Side-chain replacements in a nanobody against a CpXC domain-containing protein

The target was a CpXC domain-containing protein from Chloroflexota, possibly a single domain of it.

Target sequence: MIRVTCFRCRRRFELDPVWVGVELQRQRSRGKSPRHFQAHCPACRAINKISVDEMRKDLEAVSEAIAAALAQQEGAEPAPDSPQPSTAS

Starting nanobody, numbered sequentially along the chain: QVQLVESGGGSVQAGGSLRLSCAASGYTLGLLVMGWFRQAPGKEREGVAALRSNGGPTYYADSVKGRFTVSLDNAKNTVYLQMNSLKPEDTALYYCAASHYSTDEFYDPGVYQYWGQGTQVTVSA

Modelled complex:
């Protein structure tokens, strides 16, 4: 688990490292070299920038799962940068 | 890219039971939280029950504690809501939700990235 304390509201949240690794690799496949992963705080929506280097051990621990997820070649849309519930009434 | 499809809704009389299912498909590896929300006409969407995929405490709204049970079958990527002792006040559109985010406040809809279209539950007096 990648643990984050929001810099603005100080709420704690966690990110799945397999999902983070897949999203970083998708950015690299578009020619980017991200040094940070951007995640909106689910409480206050502030963008938190998490160092890829600081996440390296967490990402390495799930490297096989990341590779397996990428190999499935889902033609799915990228996950949202932040939680966005569907509005229905 | 996660699709959530609810099923199992319907009409029952007060005191009856229903079991809702939510099948997740697409990129389901790494979902950390899954849960059920509901919305009655003219009211705000509220959290009903939620769980963490890796274990730990579940969440239940006070109005459903002891009557509803949320569970997860990881092999089928399916979350269930067993609803017993149903009351007319449980009438609502029930939504399944899931996220790669997790937090202690996972009853908050703001945590959830993916939502189903909803299944109607109607409880007659």
């Amino acid at each position: 688990m990648i643990r984050v304390t929001c810099f603005r509201c100080r709420r704690r949240f966690e990110l799945d490292p397999v999902w983070v690794g897949v999203e970083l690799q998708r950015q690299r496949s578009r020619g980017k070299s991200p040094r940070h992963f951007q995640a909106h705080c689910p409480a206050c929506r502030a963008i938190n920038k998490i160092s890829v280097d600081e996440m390296r051990k967490d990402l390495e621990a799930v490297s096989e799962a990341i590779a397996a997820a990428l190999a499935q070649q889902e033609g799915a849309e990228p996950a949202p940068d932040s939680p966005q519930p569907s509005t229905a009434s | 890219q996660v699709q959530l499809v609810e099923s199992g809704g319907g009409s029952v009389q007060a005191g009856g039971s229903l079991r809702l299912s939510c099948a997740a498909s697409g990129y389901t590896l790494g979902l950390l939280v899954m849960g059920w929300f509901r919305q009655a006409p003219g009211k705000e969407r509220e959290g009903v029950a939620a769980l963490r995929s890796n274990g730990g405490p579940t969440y239940y709204a006070d109005s459903v504690k002891g009557r509803f049970t949320v569970s997860l079958d990881n092999a089928k990527n399916t979350v269930y809501l067993q609803m017993n002792s149903l009351k007319p006040e449980d009438t609502a559109l029930y939504y399944c939700a899931a996220s790669h985010y997790s937090t202690d406040e996972f009853y908050d809809p703001g945590v959830y990235q993916y939502w189903g279209q909803g299944t109607q539950v109607t409880v007659s007096a």

All structures and changes in binding described here were computed, and none was checked by measurement.

Round 1 tested Leu29Tyr in CDR1 of the nanobody, a replacement predicted to impair binding. Leu29 had rested against the target's helical Val18, whereas the tyrosine only grazed Asp16, Val18 and Trp19. Elsewhere, binder His100 gained a hydrogen bond to target Trp19, and binder Thr103 lost its contact with target Phe13. The larger, more rigid ring may have fitted poorly beside the helix. The starting design remained the reference, the best design so far and the basis for the next replacement.

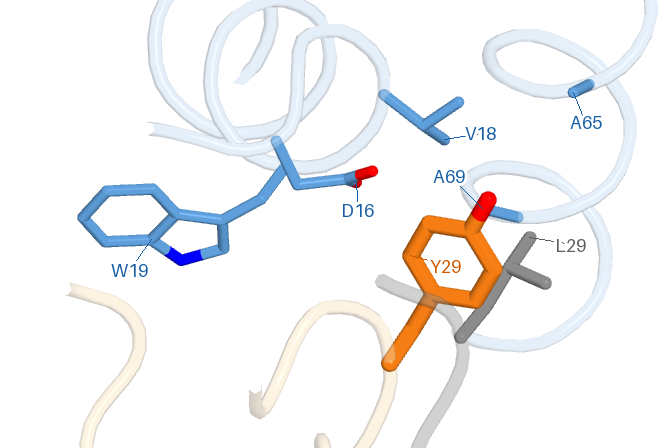
Leu29Tyr near target Asp16, Val18 and Trp19, with the old side chain in gray, the new one in orange and target residues in blue. Dashes in these pictures mark polar contacts in a single prediction; the text goes by what most predictions agree on, which may be fewer bonds.

In round 2, Tyr112Ser in CDR3 was predicted to be severely damaging. Tyr112 had made no lasting contact with the target, yet with serine there the complex could not be modelled reliably. Interface contacts did not explain this. One possibility is that the aromatic ring supported the fold of CDR3, a job too large for serine. Tyr112 was kept.

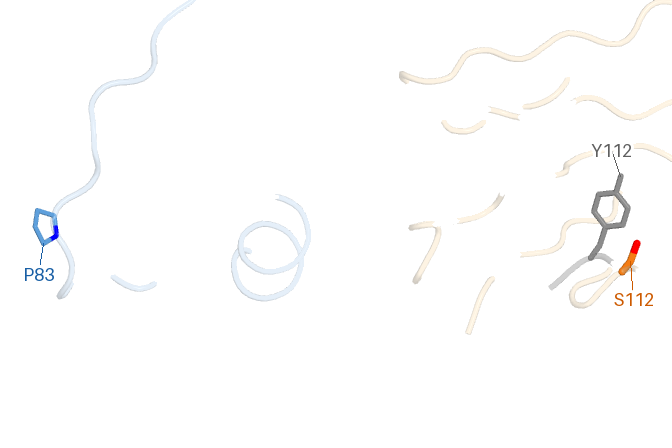
Tyr112Ser, shown with target Pro83.

Round 3 introduced Tyr101Trp in CDR3, and the predicted effect was very harmful. Tyr101 had lain against target Phe13, Leu15, Trp19, Ala39 and Pro42 while hydrogen bonding to the backbone of His40. Tyrosine suits such a site because its ring covers nonpolar surface and its hydroxyl can pair with a backbone group. The tryptophan variant had no dependable placement on the target, perhaps because the bulkier ring could not reproduce that fit. The reference did not change.

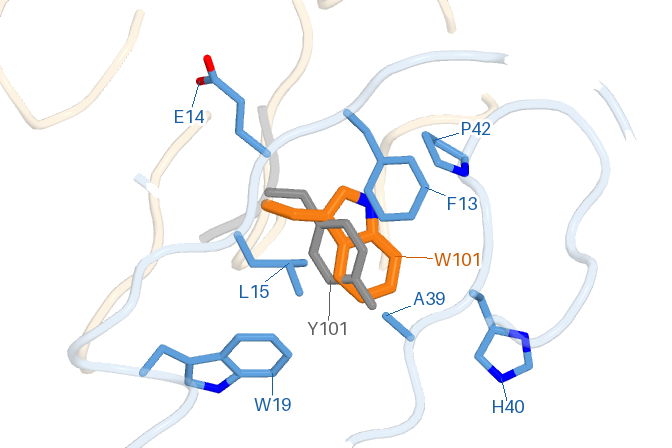
Tyr101Trp among target Phe13, Leu15, Trp19, Ala39, His40 and Pro42.

Gly26Arg in CDR1, tested in round 4, was predicted to improve binding. Neither the glycine nor the arginine held a steady contact with the target, and the neighbouring binder Tyr27 lost its contacts with target Trp19 and Val22. The contacts therefore gave no clear reason for the gain. The positive charge may have been attracted to the nearby target Glu74 and Glu77, or removing a flexible glycine may have altered the loop. This design became the reference.

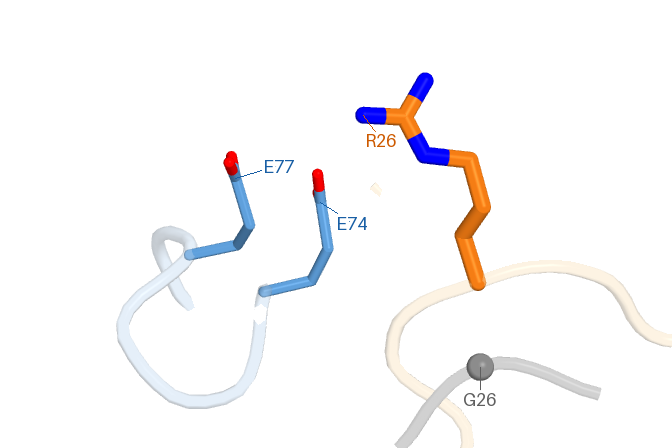
Gly26Arg, shown with target Glu74 and Glu77.

Round 5 made the CDR1 replacement Tyr27Phe, which was predicted to be tolerated, with binding about the same. Tyr27 had by then settled against target Glu77. Phenylalanine, the same ring without the hydroxyl, only brushed the target's Arg26, and binder Leu32 lost its contact with target Asp16. Neither the hydroxyl nor the Glu77 contact appeared to contribute much. The reference kept Tyr27.

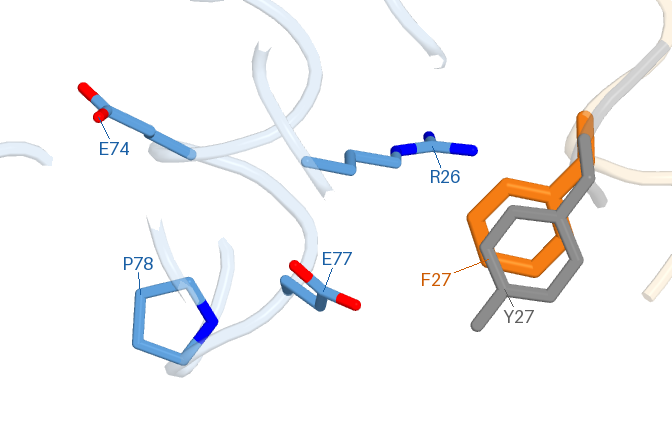
Tyr27Phe near target Arg26, Glu74, Glu77 and Pro78.

For round 6 the replacement was Tyr101Asn in CDR3, predicted to impair binding greatly. In the reference, Tyr101 contacted target Phe13, Leu15, Ala39 and Pro42 and retained its hydrogen bond to the His40 backbone. With asparagine, no trustworthy bound arrangement emerged. Asparagine can form hydrogen bonds, but it is much shorter and offers little nonpolar surface. Together with the tryptophan result, this suggested that the site needed tyrosine's particular combination of size, ring and hydroxyl. Tyr101 stayed.

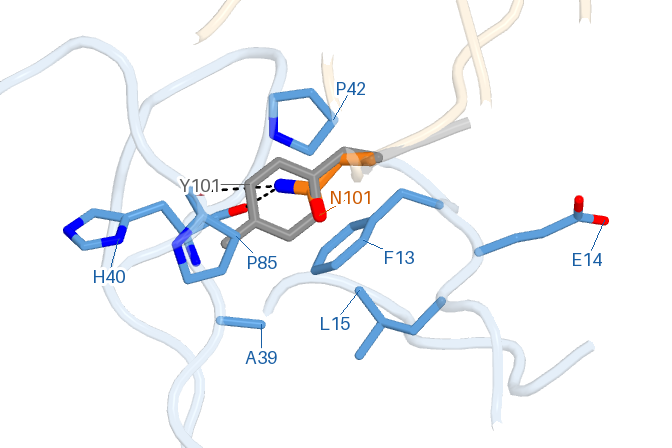
Tyr101Asn among target Phe13, Leu15, Ala39, His40 and Pro42.

Round 7 examined Val111Met in CDR3. It was predicted to be highly damaging. Val111 had sat against Pro42 in a target loop, pairing a compact branched side chain with the nonpolar proline ring. The methionine variant could not be placed with any certainty, so its contacts were unknown. Because methionine is also nonpolar, its long, flexible, unbranched shape was the more plausible problem. It was not carried forward.

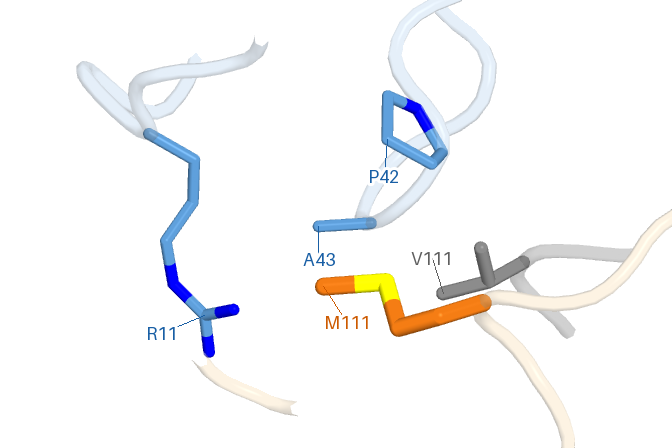
Val111Met, shown with target Arg11, Pro42 and Ala43.

A large predicted impairment followed Leu32His, the CDR1 replacement of round 8. Leu32 had touched target Met1, Leu15 and Asp16, and the histidine variant gave no reliable model of the complex. A flat, polar imidazole was probably a poor substitute for leucine against the nonpolar methionine and leucine of the target, even with an aspartate nearby as a possible partner. The reference retained Leu32.

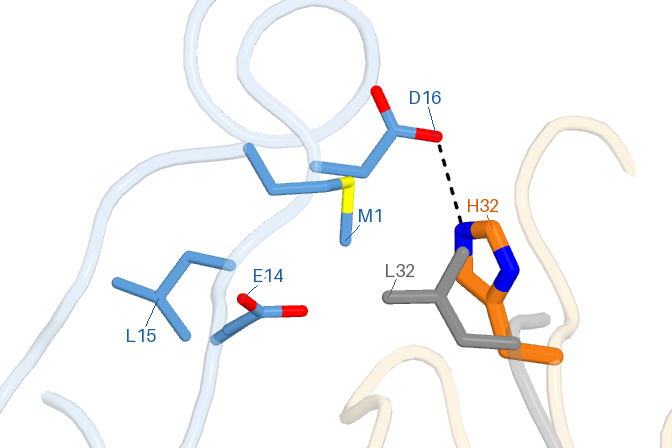
Leu32His near target Met1, Glu14, Leu15 and Asp16.

In round 9, Leu29Ser in CDR1 was predicted to be advantageous. Leu29 in the reference leaned on target Val18, Trp19 and Val22, while serine made only a glancing contact with Val18. Binder Tyr27 gained a contact with the target's helical Gln73. Giving up nonpolar contacts would usually be expected to cost affinity, but serine, leucine and tyrosine fared progressively worse here as size increased. A small residue may have let CDR1 settle more comfortably against the target. Ser29 joined Arg26 in the new reference.

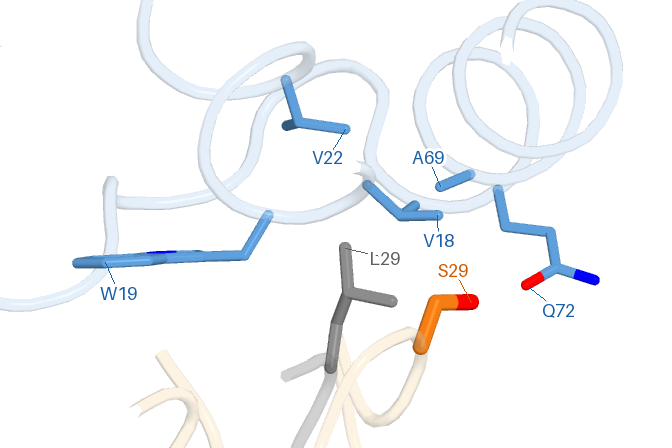
Leu29Ser near target Val18, Trp19 and Val22.

Round 10 tested Ser53Thr in CDR2 and gave a prediction of a harmless change, with no clear gain. Neither residue made a persistent contact with the target. The nanobody shifted in the model, but the extra methyl group had no target surface to meet, which was consistent with the neutral result. Ser53 was retained.

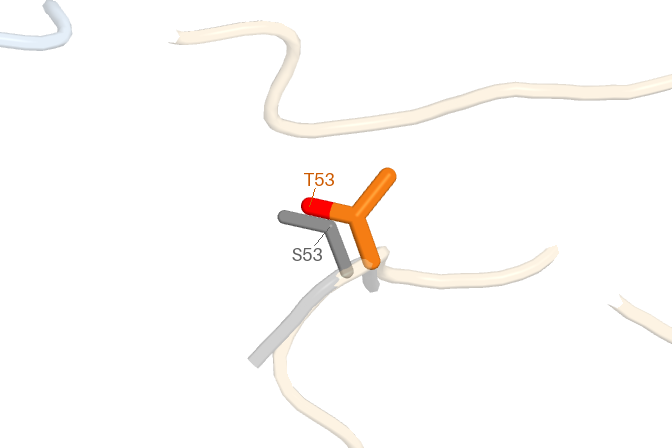
Ser53Thr, with no target residue close enough to be drawn.

Val111Leu in CDR3 was the replacement in round 11, and it was predicted to be helpful. Leucine kept the contact that valine had made with target Pro42, while binder Leu32 lost its contact with target Leu15. No new partner accounted for the gain, although the slightly longer branched side chain may have covered the proline better. Since methionine is similar in size and had been predicted to be very harmful, shape seemed to matter more than added bulk. Leu111 was carried into the reference.

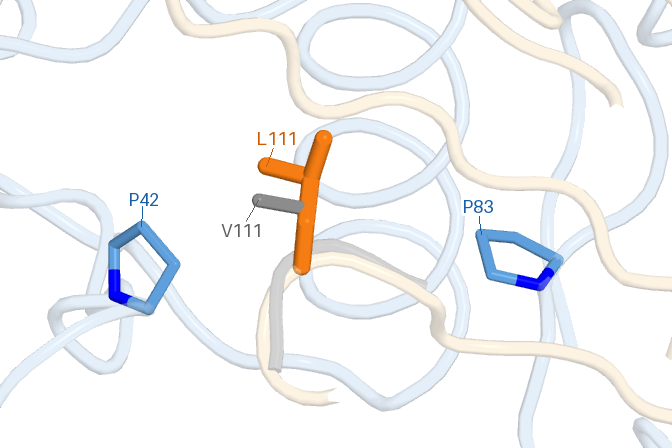
Val111Leu, shown with target Pro42 and Pro83.

Round 12 brought Thr103Ser in CDR3, which was predicted to improve binding. Both residues lay against Phe13 on a target strand, so threonine's methyl group was not needed for that contact. The nanobody shifted, its Glu105 gained a contact with target Arg11, and its Tyr101 lost the one with target Ala39. Removing the methyl may have allowed CDR3 to sit better along the strand, bringing the acidic glutamate against the basic arginine. The design with Ser103 became the reference.

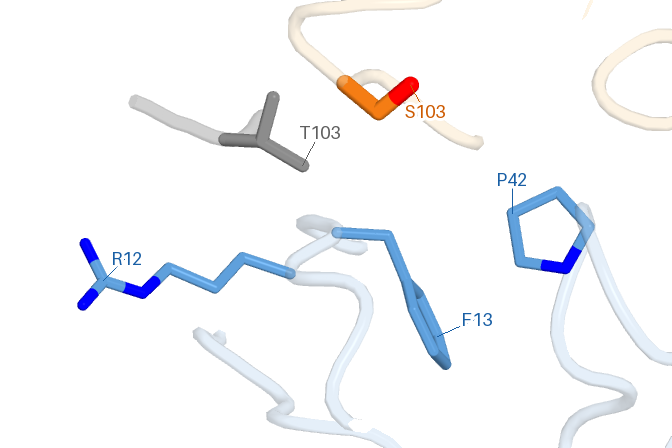
Thr103Ser near target Arg12, Phe13 and Pro42.

In round 13, Gly30Ser in CDR1 was predicted to be neutral. Glycine had only skimmed target Asp16, whereas serine made fuller contact with Asp16 and Val18, and the nanobody's position changed. There was evidently room for a small side chain, but the added contact brought no predicted benefit. The reference kept Gly30.

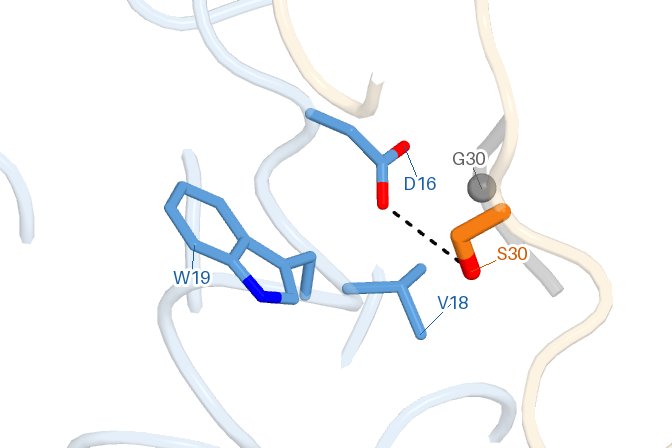
Gly30Ser near target Asp16, Val18 and Trp19.

Round 14 tested Tyr114Asn at the end of CDR3, with a strongly harmful predicted effect. Tyr114 had made only light contact with target Trp19, and asparagine made no steady contact at all. The nanobody moved, and its Tyr101 regained contact with target Ala39. Losing so slight a contact hardly explained so large an effect. As with Tyr112, the ring may have helped to hold CDR3 in shape. Tyr114 was left in place.

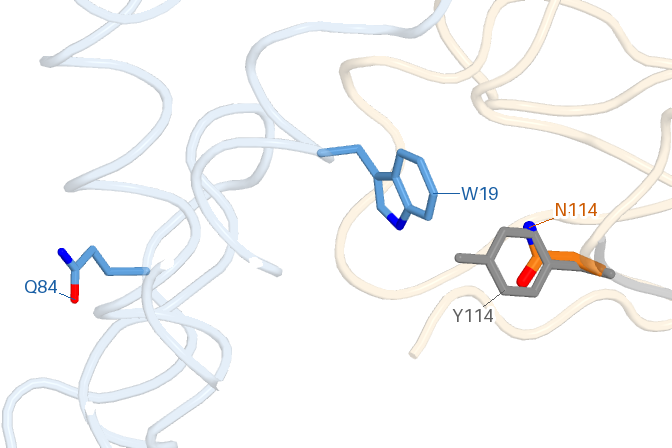
Tyr114Asn, shown with target Trp19 and Gln84.

Asp108Ile in CDR3, examined in round 15, was predicted to be tolerated without improving binding. Aspartate had just reached target Pro42, while isoleucine rested on both Pro42 and Ala43 in a shifted complex. A nonpolar side chain is a reasonable match for those residues, but any gain may have been offset by the shift or by the loss of the charge. The reference was unchanged.

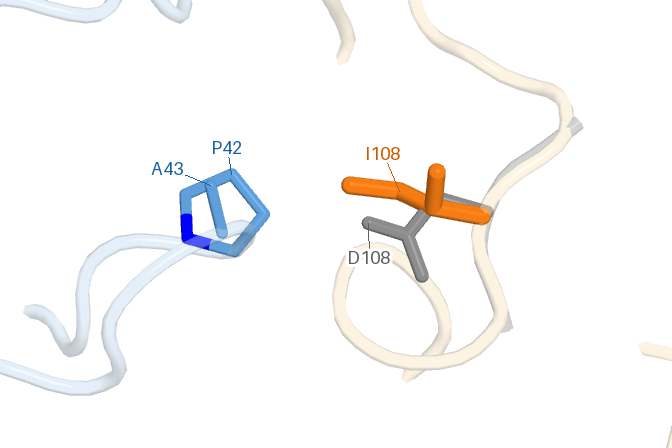
Asp108Ile beside target Pro42 and Ala43.

In round 16, Ser102Leu in CDR3 was predicted to be harmless, leaving binding much as it was. Serine and leucine each formed a backbone-to-backbone hydrogen bond with Glu14 on the target strand, although the nanobody shifted. That bond uses only main-chain atoms, which probably explained why two such different side chains performed alike. Ser102 was kept.

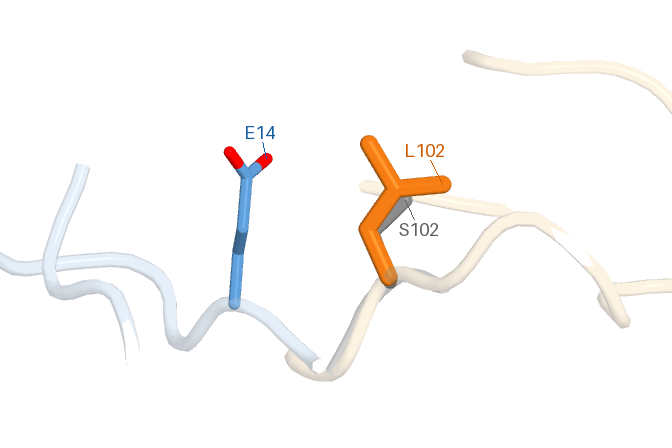
Ser102Leu beside target Glu14.

The best design overall was the reference from round 12, carrying Gly26Arg + Leu29Ser + Thr103Ser + Val111Leu. It was predicted to bind far better than the starting nanobody, and its interface was modelled with confidence.

Final sequence: QVQLVESGGGSVQAGGSLRLSCAASRYTSGLLVMGWFRQAPGKEREGVAALRSNGGPTYYADSVKGRFTVSLDNAKNTVYLQMNSLKPEDTALYYCAASHYSSDEFYDPGLYQYWGQGTQVTVSA

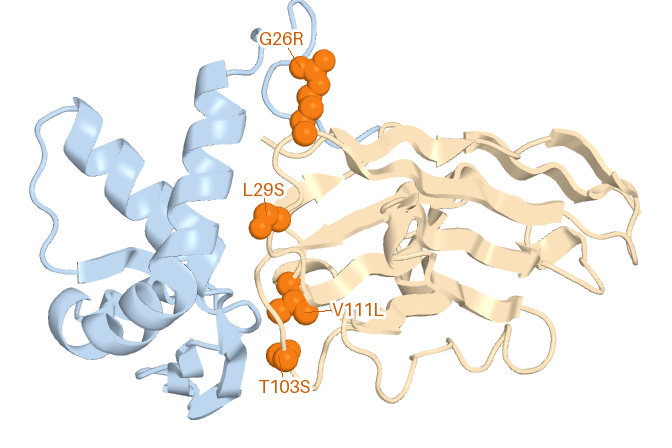
The whole final complex, with the target in pale blue, the binder in pale orange and the side chains that differ from the start as orange spheres.

The predictions favored a binder whose CDR3 carried most of the interface. At its centre, they called for tyrosine at position 101, lying against target Phe13, Leu15, Trp19 and Pro42 and hydrogen bonding to the His40 backbone. On either side, binder His100 and Ser102 paired through their backbones with target Asp16 and Glu14, and His100 also touched Trp19. Position 102 accepted either serine or leucine. A small serine was preferred at 103 against target Phe13, and a branched nonpolar residue, best leucine, at 111 against target Pro42. Binder Glu105 supplied a salt bridge to target Arg11, and the backbone of binder Gly110 a hydrogen bond to target Arg45, though neither position was varied.

In CDR1, the predictions favored a nonpolar leucine at 32 against target Met1 and Asp16, a small residue at 29, and arginine over glycine at 26. Binder Tyr27 met target Gln73, although phenylalanine had served equally well earlier. They argued against tryptophan or asparagine at 101, methionine at 111, histidine at 32 and a bulky ring at 29. They also disfavored small polar residues in place of binder Tyr112 and Tyr114, despite how little those tyrosines touched the target, and gave no reward for extra contact at positions 30 and 108.